# Mutational analysis of an antibody Fv designed against YebV

The starting design was an antibody Fv of 232 residues directed at YebV, an uncharacterized protein from Escherichia coli. Structures and binding changes alike were computed for each variant, not measured.

Target sequence: MKTSVRIGAFEIDDGELHGESPGDRTLTIPCKSDPDLCMQLDAWDAETSIPALLNGEHSVLYRTRYDQQSDAWIMRLA

Starting design: VH: EVQLVQSGAEVKKPGSSVKVSCKASGYTSTSSSDSWVRQAPGQGLEWMGEIDSDDGSTYYAQKFQGRVTITADESTSTAYMELSSLRSEDTAVYYCARSEYPGDPALIYWGQGTLVTVSS VL: NFMLTQPHSVSESPGKTVTISCTRSSGNIKFNFVQWYQQRPGSAPTTVIYRIDERPSGVPDRFSGSIDSSSNSASLTISGLKTEDEADYYCQSDDHRLRITVFGGGTKLTVL

The predicted pose of the binder on its target:
Amino acid sequence: MKTSVRIGAFEIDDGELHGESPGDRTLTIPCKSDPDLCMQLDAWDAETSIPALLNGEHSVLYRTRYDQQSDAWIMRLA
Amino acid sequence: EVQLVQSGAEVKKPGSSVKVSCKASGYTSTSSSDSWVRQAPGQGLEWMGEIDSDDGSTYYAQKFQGRVTITADESTSTAYMELSSLRSEDTAVYYCARSEYPGDPALIYWGQGTLVTVSS
Amino acid sequence: NFMLTQPHSVSESPGKTVTISCTRSSGNIKFNFVQWYQQRPGSAPTTVIYRIDERPSGVPDRFSGSIDSSSNSASLTISGLKTEDEADYYCQSDDHRLRITVFGGGTKLTVL
Repeated sequence: MKTSVRIGAFEIDDGELHGESPGDRTLTIPCKSDPDLCMQLDAWDAETSIPALLNGEHSVLYRTRYDQQSDAWIMRLA
Repeated sequence: EVQLVQSGAEVKKPGSSVKVSCKASGYTSTSSSDSWVRQAPGQGLEWMGEIDSDDGSTYYAQKFQGRVTITADESTSTAYMELSSLRSEDTAVYYCARSEYPGDPALIYWGQGTLVTVSS
Repeated sequence: NFMLTQPHSVSESPGKTVTISCTRSSGNIKFNFVQWYQQRPGSAPTTVIYRIDERPSGVPDRFSGSIDSSSNSASLTISGLKTEDEADYYCQSDDHRLRITVFGGGTKLTVL
């Protein structure tokens, strides 16, 4: 599902939310959407809790992995 | 509307401990973060720490690490802050504040404050 | 840790516009939400802006917030200034890695 993502002052409109159940959901953040955000995600770690808005609704994201094939960060929702 | 009601003012001697309570009432999210912020006379706001209601994780400002303990009792909708080894510099108004969601840094609801005076 | 620096005081006349700055000492402010709190003498703080530019219910739209990445700062802007806006104002932001929160030193707004 296509998702608007806001982290601090960064906002992208092409995130992709995957999964059906709470606790199983992941969010794909394409690096091409905002290279500065992508660099900051790279500078954080898997333990960093990131407050975000997904389609205007509050969530907390944790970084899980960088997918080189899609050039995107894969995030889990808390 | 959420209301946060704190315990009453306290006078303490140096070296003792204080435990301030913060009871939430009204409509509340079942998951949020409870934060504690103090304000010494004539000074600004100082963050002490928080507890995440989702998993009970606590986070403390380095200045208070080892002296502050933040807890929550979900059955009574009450959070607590205990500060030990009190000094005169700990004289302040202690506020509880609550976010709308766990992990949300925005402190939307504020308690009325609790004056703690530390004097010999 | 980082610091948030605010002017000690600002003043302006009723009906005018005032802007209060909040400058972050280290780390880039744009990666974090910023909140603004109003505190009248003898009262608890109340929230006037959260998530950089959002207003809680009941806060008038003459309160607004913004970020300036080039100066690493946030701003609270109050237009149509009223005498009831006279208060102390604090900015607040966080460090995601350390999961800590920092308040600015506060700004006393006087409405003359």

Numbering runs sequentially along each chain rather than by an antibody convention. Binder residues are labelled heavy or light, and unlabelled residues belong to the target.

The light chain formed most of the modelled interface. In CDR-L1, light K30 paired its backbone with A9, light F31 lay against F10, Q40 and W44, and light F33 spanned R6, G8 and P51. CDR-L2 engaged R6 through light R51, D53 and E54, while CDR-L3 reached W44, D45, I50 and P51. The heavy chain contributed CDR-H3, which met H58 and P51.

1. Light F31L sharply compromised predicted affinity. Leucine still lay against F10, Q40 and W44, but the surrounding contacts shifted: although some formed, heavy P105 left P51, light F33 left R6 and light H96 left W44. Leucine's shape may have seated the binder differently on this largely aromatic patch.

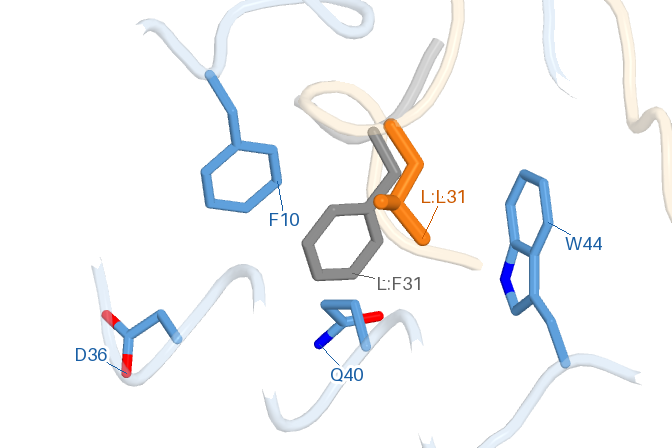
Light F31L, with the old side chain in gray, the new in orange, and target F10, D36, Q40 and W44 in blue. Only one of the repeated predictions is pictured each time, with dashes for its possible hydrogen bonds; the text counts only contacts that most of the models share.

2. Heavy S31R with light K30G, F31L and H96F seemed to hurt modelled binding badly. The complex could not be placed reliably. The set included the leucine already disfavored alone and removed the light K30 side chain from F10 and D36, but individual costs could not be separated.

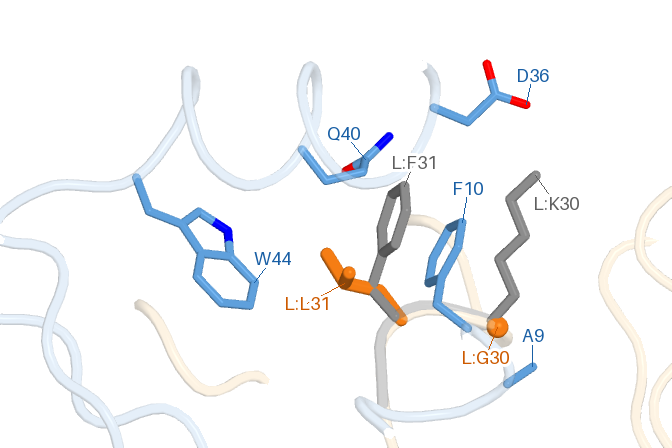
Light F31L and K30G beside target A9, F10, D36, Q40 and W44.

3. Light R97K slightly improved predicted binding and became the current lead. Arginine had formed a salt bridge with D45, whereas lysine kept the positive charge but only grazed A43, D45 and T48. The contacts did not explain the gain.

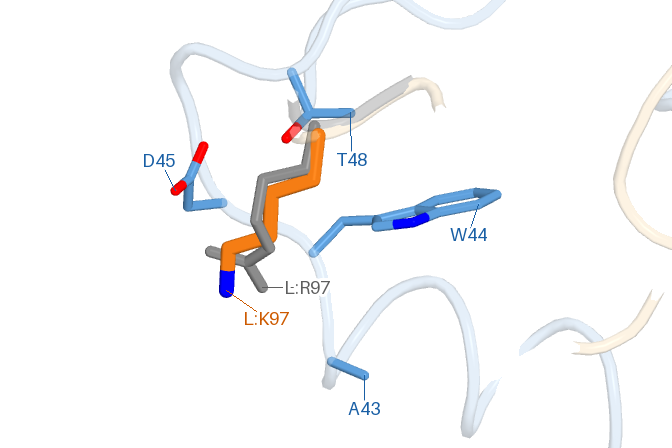
Light R97K beside target A43, W44, D45 and T48.

4. Heavy P102S with light K30F, E54D and H96T left the binder with far lower expected affinity. No dependable arrangement emerged. The replaced residues had engaged H58, A9, R6 and W44, among others, so several parts of the interface had been altered at once.

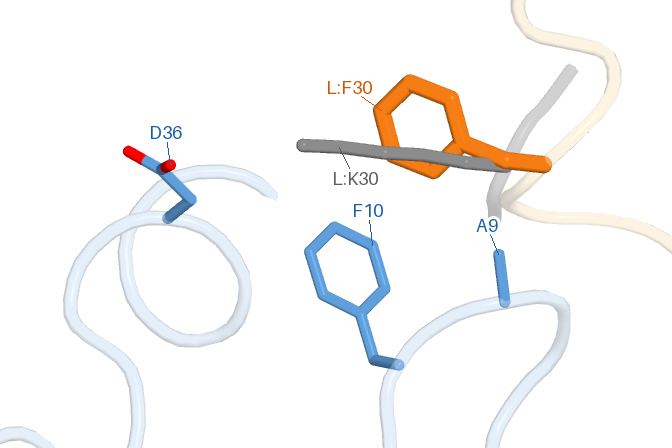
Light K30F beside target A9, F10 and D36.

5. Light I52W appeared to hurt computed binding severely. Isoleucine had fitted against G8 and A9, and with tryptophan the binder's placement became uncertain. The large indole probably lacked room where CDR-L2 approached this target loop.

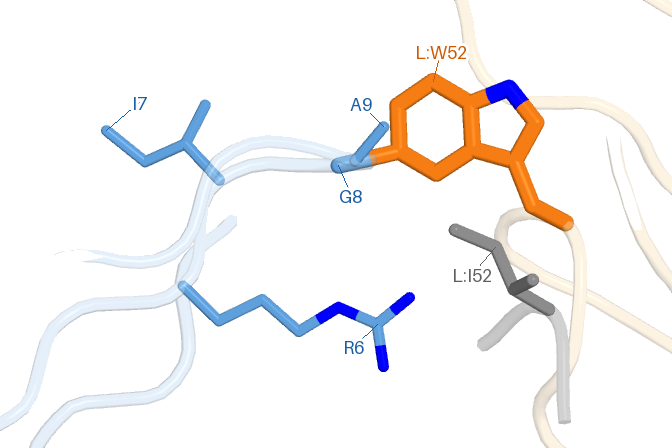
Light I52W beside target R6, I7, G8 and A9.

6. With light N32Y and H96S applied, predicted binding was maintained, and neither mutation was retained. The tyrosine rested on W44 and hydrogen-bonded to it, where asparagine had only brushed G8. The serine exchanged histidine's packing on W44 and P51 for hydrogen bonds to the S49 backbone, and light K97 gained a salt bridge with D45. Gains and losses may have cancelled.

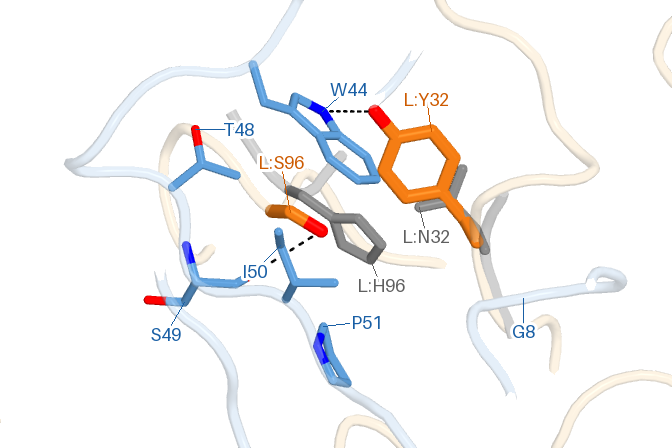
Light H96S and N32Y beside target G8, W44, S49 and P51.

7. Light F33S compromised predicted affinity. The phenyl ring had covered R6, G8 and P51, whereas serine made no lasting contact. Other binder residues also lost packing against P51, L53 and H58, suggesting that the ring helped to seat the neighboring loops.

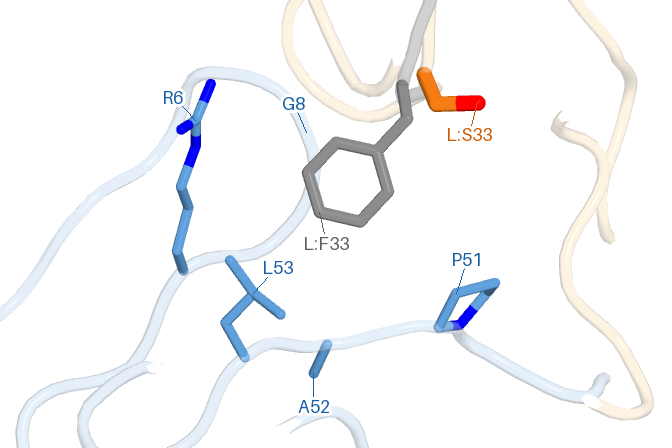
Light F33S beside target R6, G8, P51, A52 and L53.

8. Heavy P105M with light N32Q, F33T and R51K seemed to hurt modelled binding. Light K51 kept the backbone hydrogen bond to R6 and added contacts with P51, A52 and H58. However, light T33 retained only P51, heavy M105 lost P51, and light E54 lost its salt bridge to R6. The new contacts apparently did not compensate.

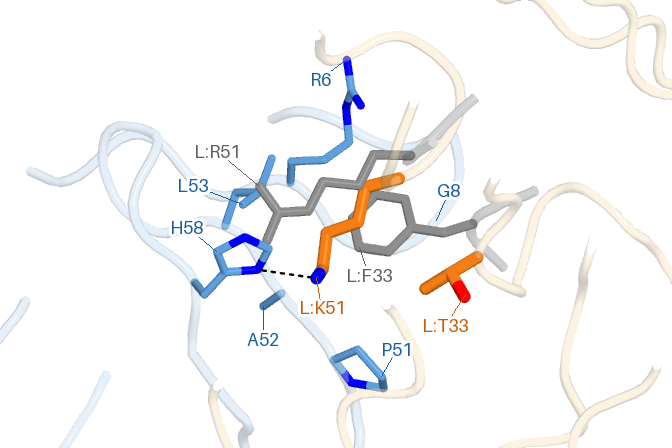
Light R51K and F33T beside target R6, G8, P51, L53 and H58.

9. Relative to the current lead, light K30L greatly reduced predicted binding. Lysine had combined a backbone hydrogen bond to A9, packing on F10 and a salt bridge with D36; leucine yielded no trustworthy complex. Since leucine has the same backbone groups, the loss probably arose from its branched shape or lack of charge.

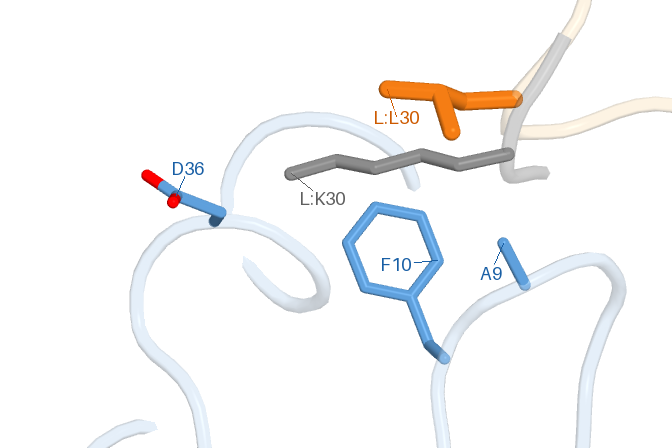
Light K30L beside target A9, F10 and D36.

10. Light F31I left expected affinity essentially unchanged and was not adopted. Isoleucine kept F10, Q40 and W44, losing the current lead's contact with D36. An aromatic ring thus seemed dispensable. Leucine had reached the same residues in trial 1, so the position of the side-chain branch may have mattered.

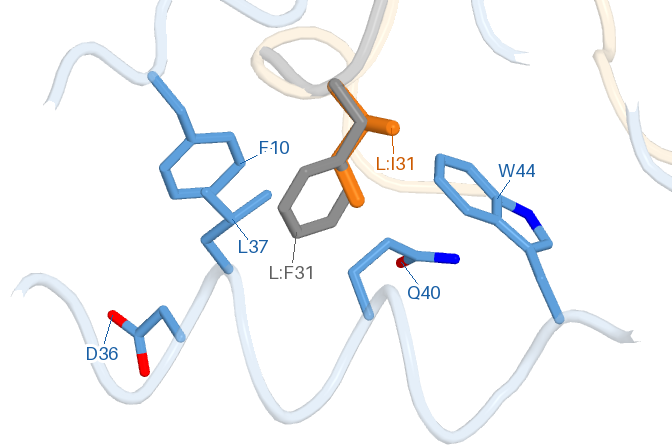
Light F31I beside target F10, D36, L37, Q40 and W44.

11. Heavy P102I with light R51V appeared to weaken computed binding. Valine touched H58 but gave up arginine's hold on R6 and L53, and the salt bridge from light E54 to R6 disappeared. Heavy I102 lost the hydrogen bond to H58, although its neighbors formed others. A looser grip on R6 was a plausible cause, but neither mutation was tested alone.

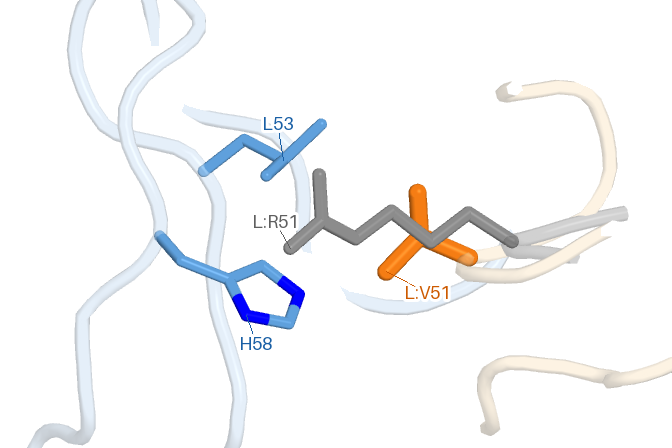
Light R51V beside target L53 and H58.

12. With heavy G103W applied, predicted binding was maintained, and the current lead stood. Glycine had scarcely reached the target, whereas tryptophan extended from CDR-H3 across S49, I50 and P51. Light K30 and F31 both lost F10, so added packing on one side may have been offset on the other.

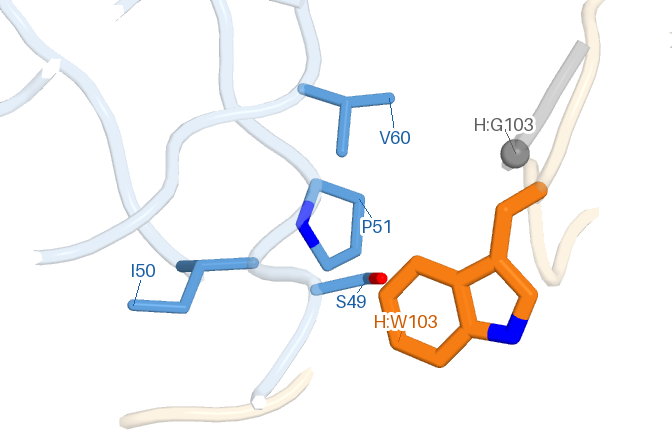
Heavy G103W beside target S49, I50, P51 and V60.

13. Light F31I with N32Y improved predicted affinity, and both entered the current lead. Isoleucine reached I7 as well as F10, Q40 and W44, tyrosine lay against W44, and light H96 gained I50. Because light F31I alone had been neutral, the tyrosine appeared to supply the benefit in this background, perhaps by covering more of the W44 indole.

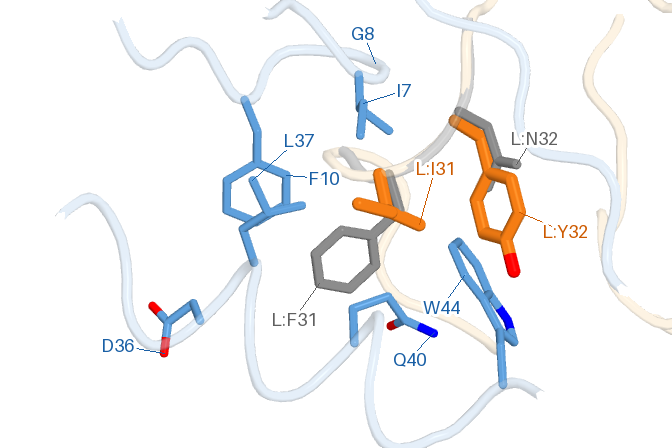
Light F31I and N32Y beside target I7, F10, Q40 and W44.

14. Light N28T, K30I, Y32N and I52H together seemed to hurt modelled binding greatly. No reliable complex was obtained. The set removed the tyrosine from W44 and altered light positions 30 and 52, both already sensitive to mutation, so several causes were possible.

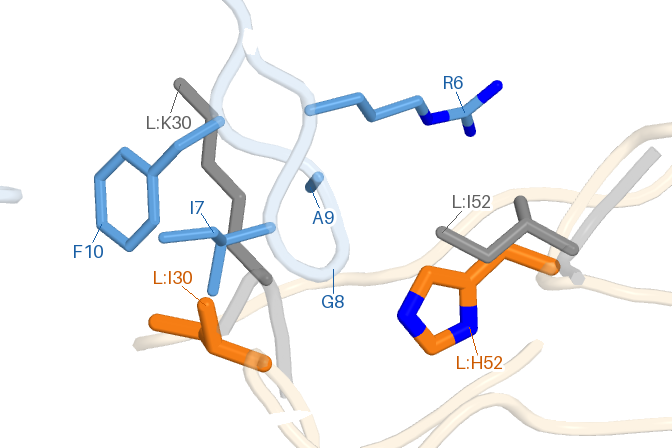
Light K30I and I52H beside target R6, G8, A9 and F10.

15. Light D94H with I100V did essentially nothing to predicted binding and was set aside. Neither CDR-L3 position had held a steady contact. Histidine now just reached P51 and light H96 gained T48, while valine still did not engage the target.

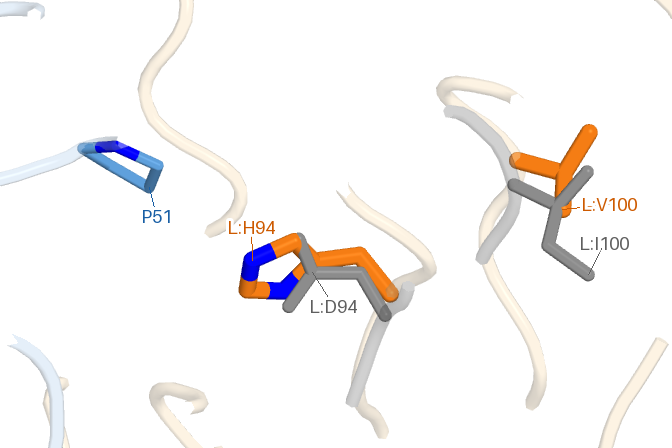
Light D94H and I100V with target P51.

16. Heavy P102S with light I52V, D94H and H96S gave the binder higher expected affinity, and all were carried forward. Light S96 hydrogen-bonded to the S49 backbone while keeping W44, and light H94 took up the P51 contact that light H96 had made. Heavy S102 preserved the backbone hydrogen bond to H58, light V52 kept A9 but not G8, and light F33 gained A52. The CDR-L3 mutations may have complemented each other, although no variant isolated their contribution.

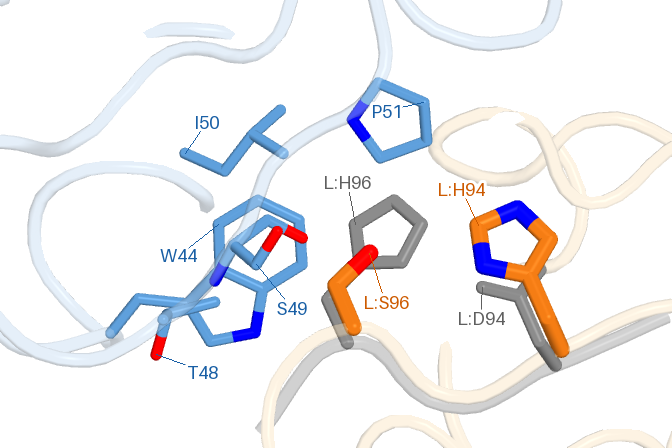
Light H96S and D94H beside target W44, S49, I50 and P51.

17. Light F33H with H94L appeared to hurt computed binding severely. Light H33 hydrogen-bonded to the G8 backbone but lost P51 and A52, and light L94 only skimmed P51. Light S96 also lost W44, and light I67 lost A9. Proline packs well against aromatic rings, so uncovering P51 from both positions was a likely cause.

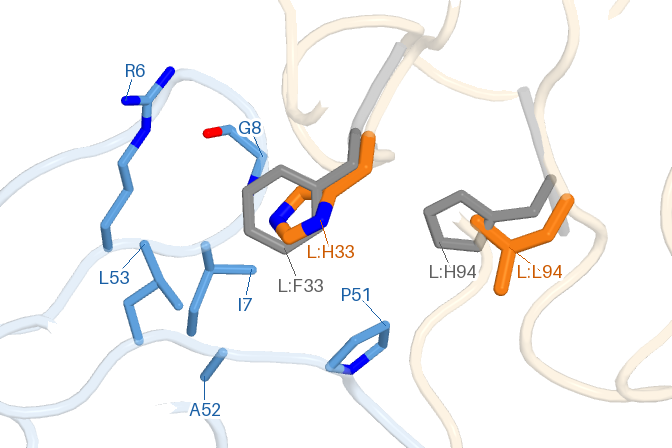
Light F33H and H94L beside target G8, P51 and A52.

18. With heavy D34I applied, predicted binding was maintained, and the mutation was not kept. This CDR-H1 position had no persistent target contact as either aspartate or isoleucine, consistent with its tolerance of the lost charge.

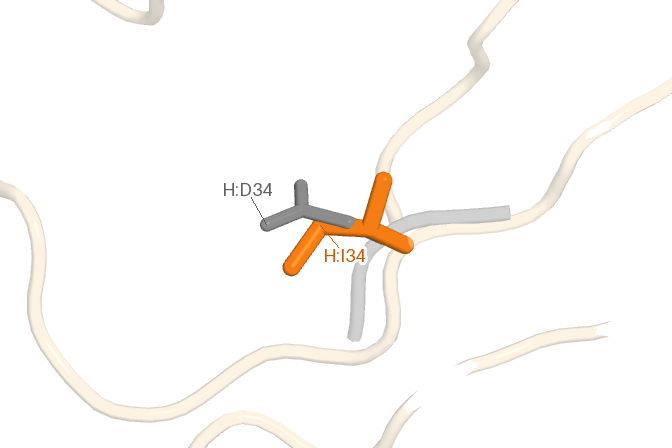
Heavy D34I, with no target residue near enough to be drawn.

The best design came from trial 16 and carried heavy P102S with light F31I, N32Y, I52V, D94H, H96S and R97K. It was predicted to bind far better than the starting design, and its interface was modelled with confidence.

Final design: VH: EVQLVQSGAEVKKPGSSVKVSCKASGYTSTSSSDSWVRQAPGQGLEWMGEIDSDDGSTYYAQKFQGRVTITADESTSTAYMELSSLRSEDTAVYYCARSEYSGDPALIYWGQGTLVTVSS VL: NFMLTQPHSVSESPGKTVTISCTRSSGNIKIYFVQWYQQRPGSAPTTVIYRVDERPSGVPDRFSGSIDSSSNSASLTISGLKTEDEADYYCQSHDSKLRITVFGGGTKLTVL

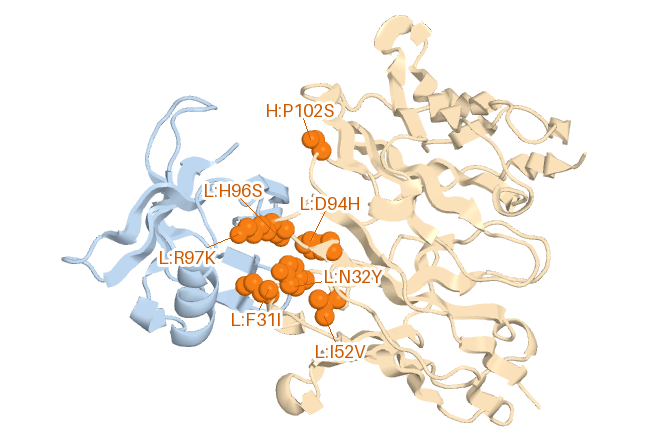
The final complex, with the target in pale blue, the binder in pale orange and side chains differing from the start as orange spheres.

The predictions favored an interface carried mainly by the light chain. At A9 and F10 they preferred lysine at light 30, although its salt bridge with D36 did not persist. The F10, Q40 and W44 patch suited isoleucine or phenylalanine at light 31, with isoleucine beside light Y32 faring best. P51 was best covered by rings, light F33 and H94, while a small polar serine at light 96 bonded to the S49 backbone. R6 was held by light R51 and the acidic light D53 and E54, D45 by a basic residue at light 97, and H58 by CDR-H3, including the backbone of heavy 102. Support for the choices at light 94 and 96 came only from combined mutations.

The predictions disfavored leucine at light 30 or 31, a bulky residue at light 52, small polar residues at light 33, and combinations that loosened contact with R6 or P51. They favored new contacts chiefly when these existing anchors stayed in place.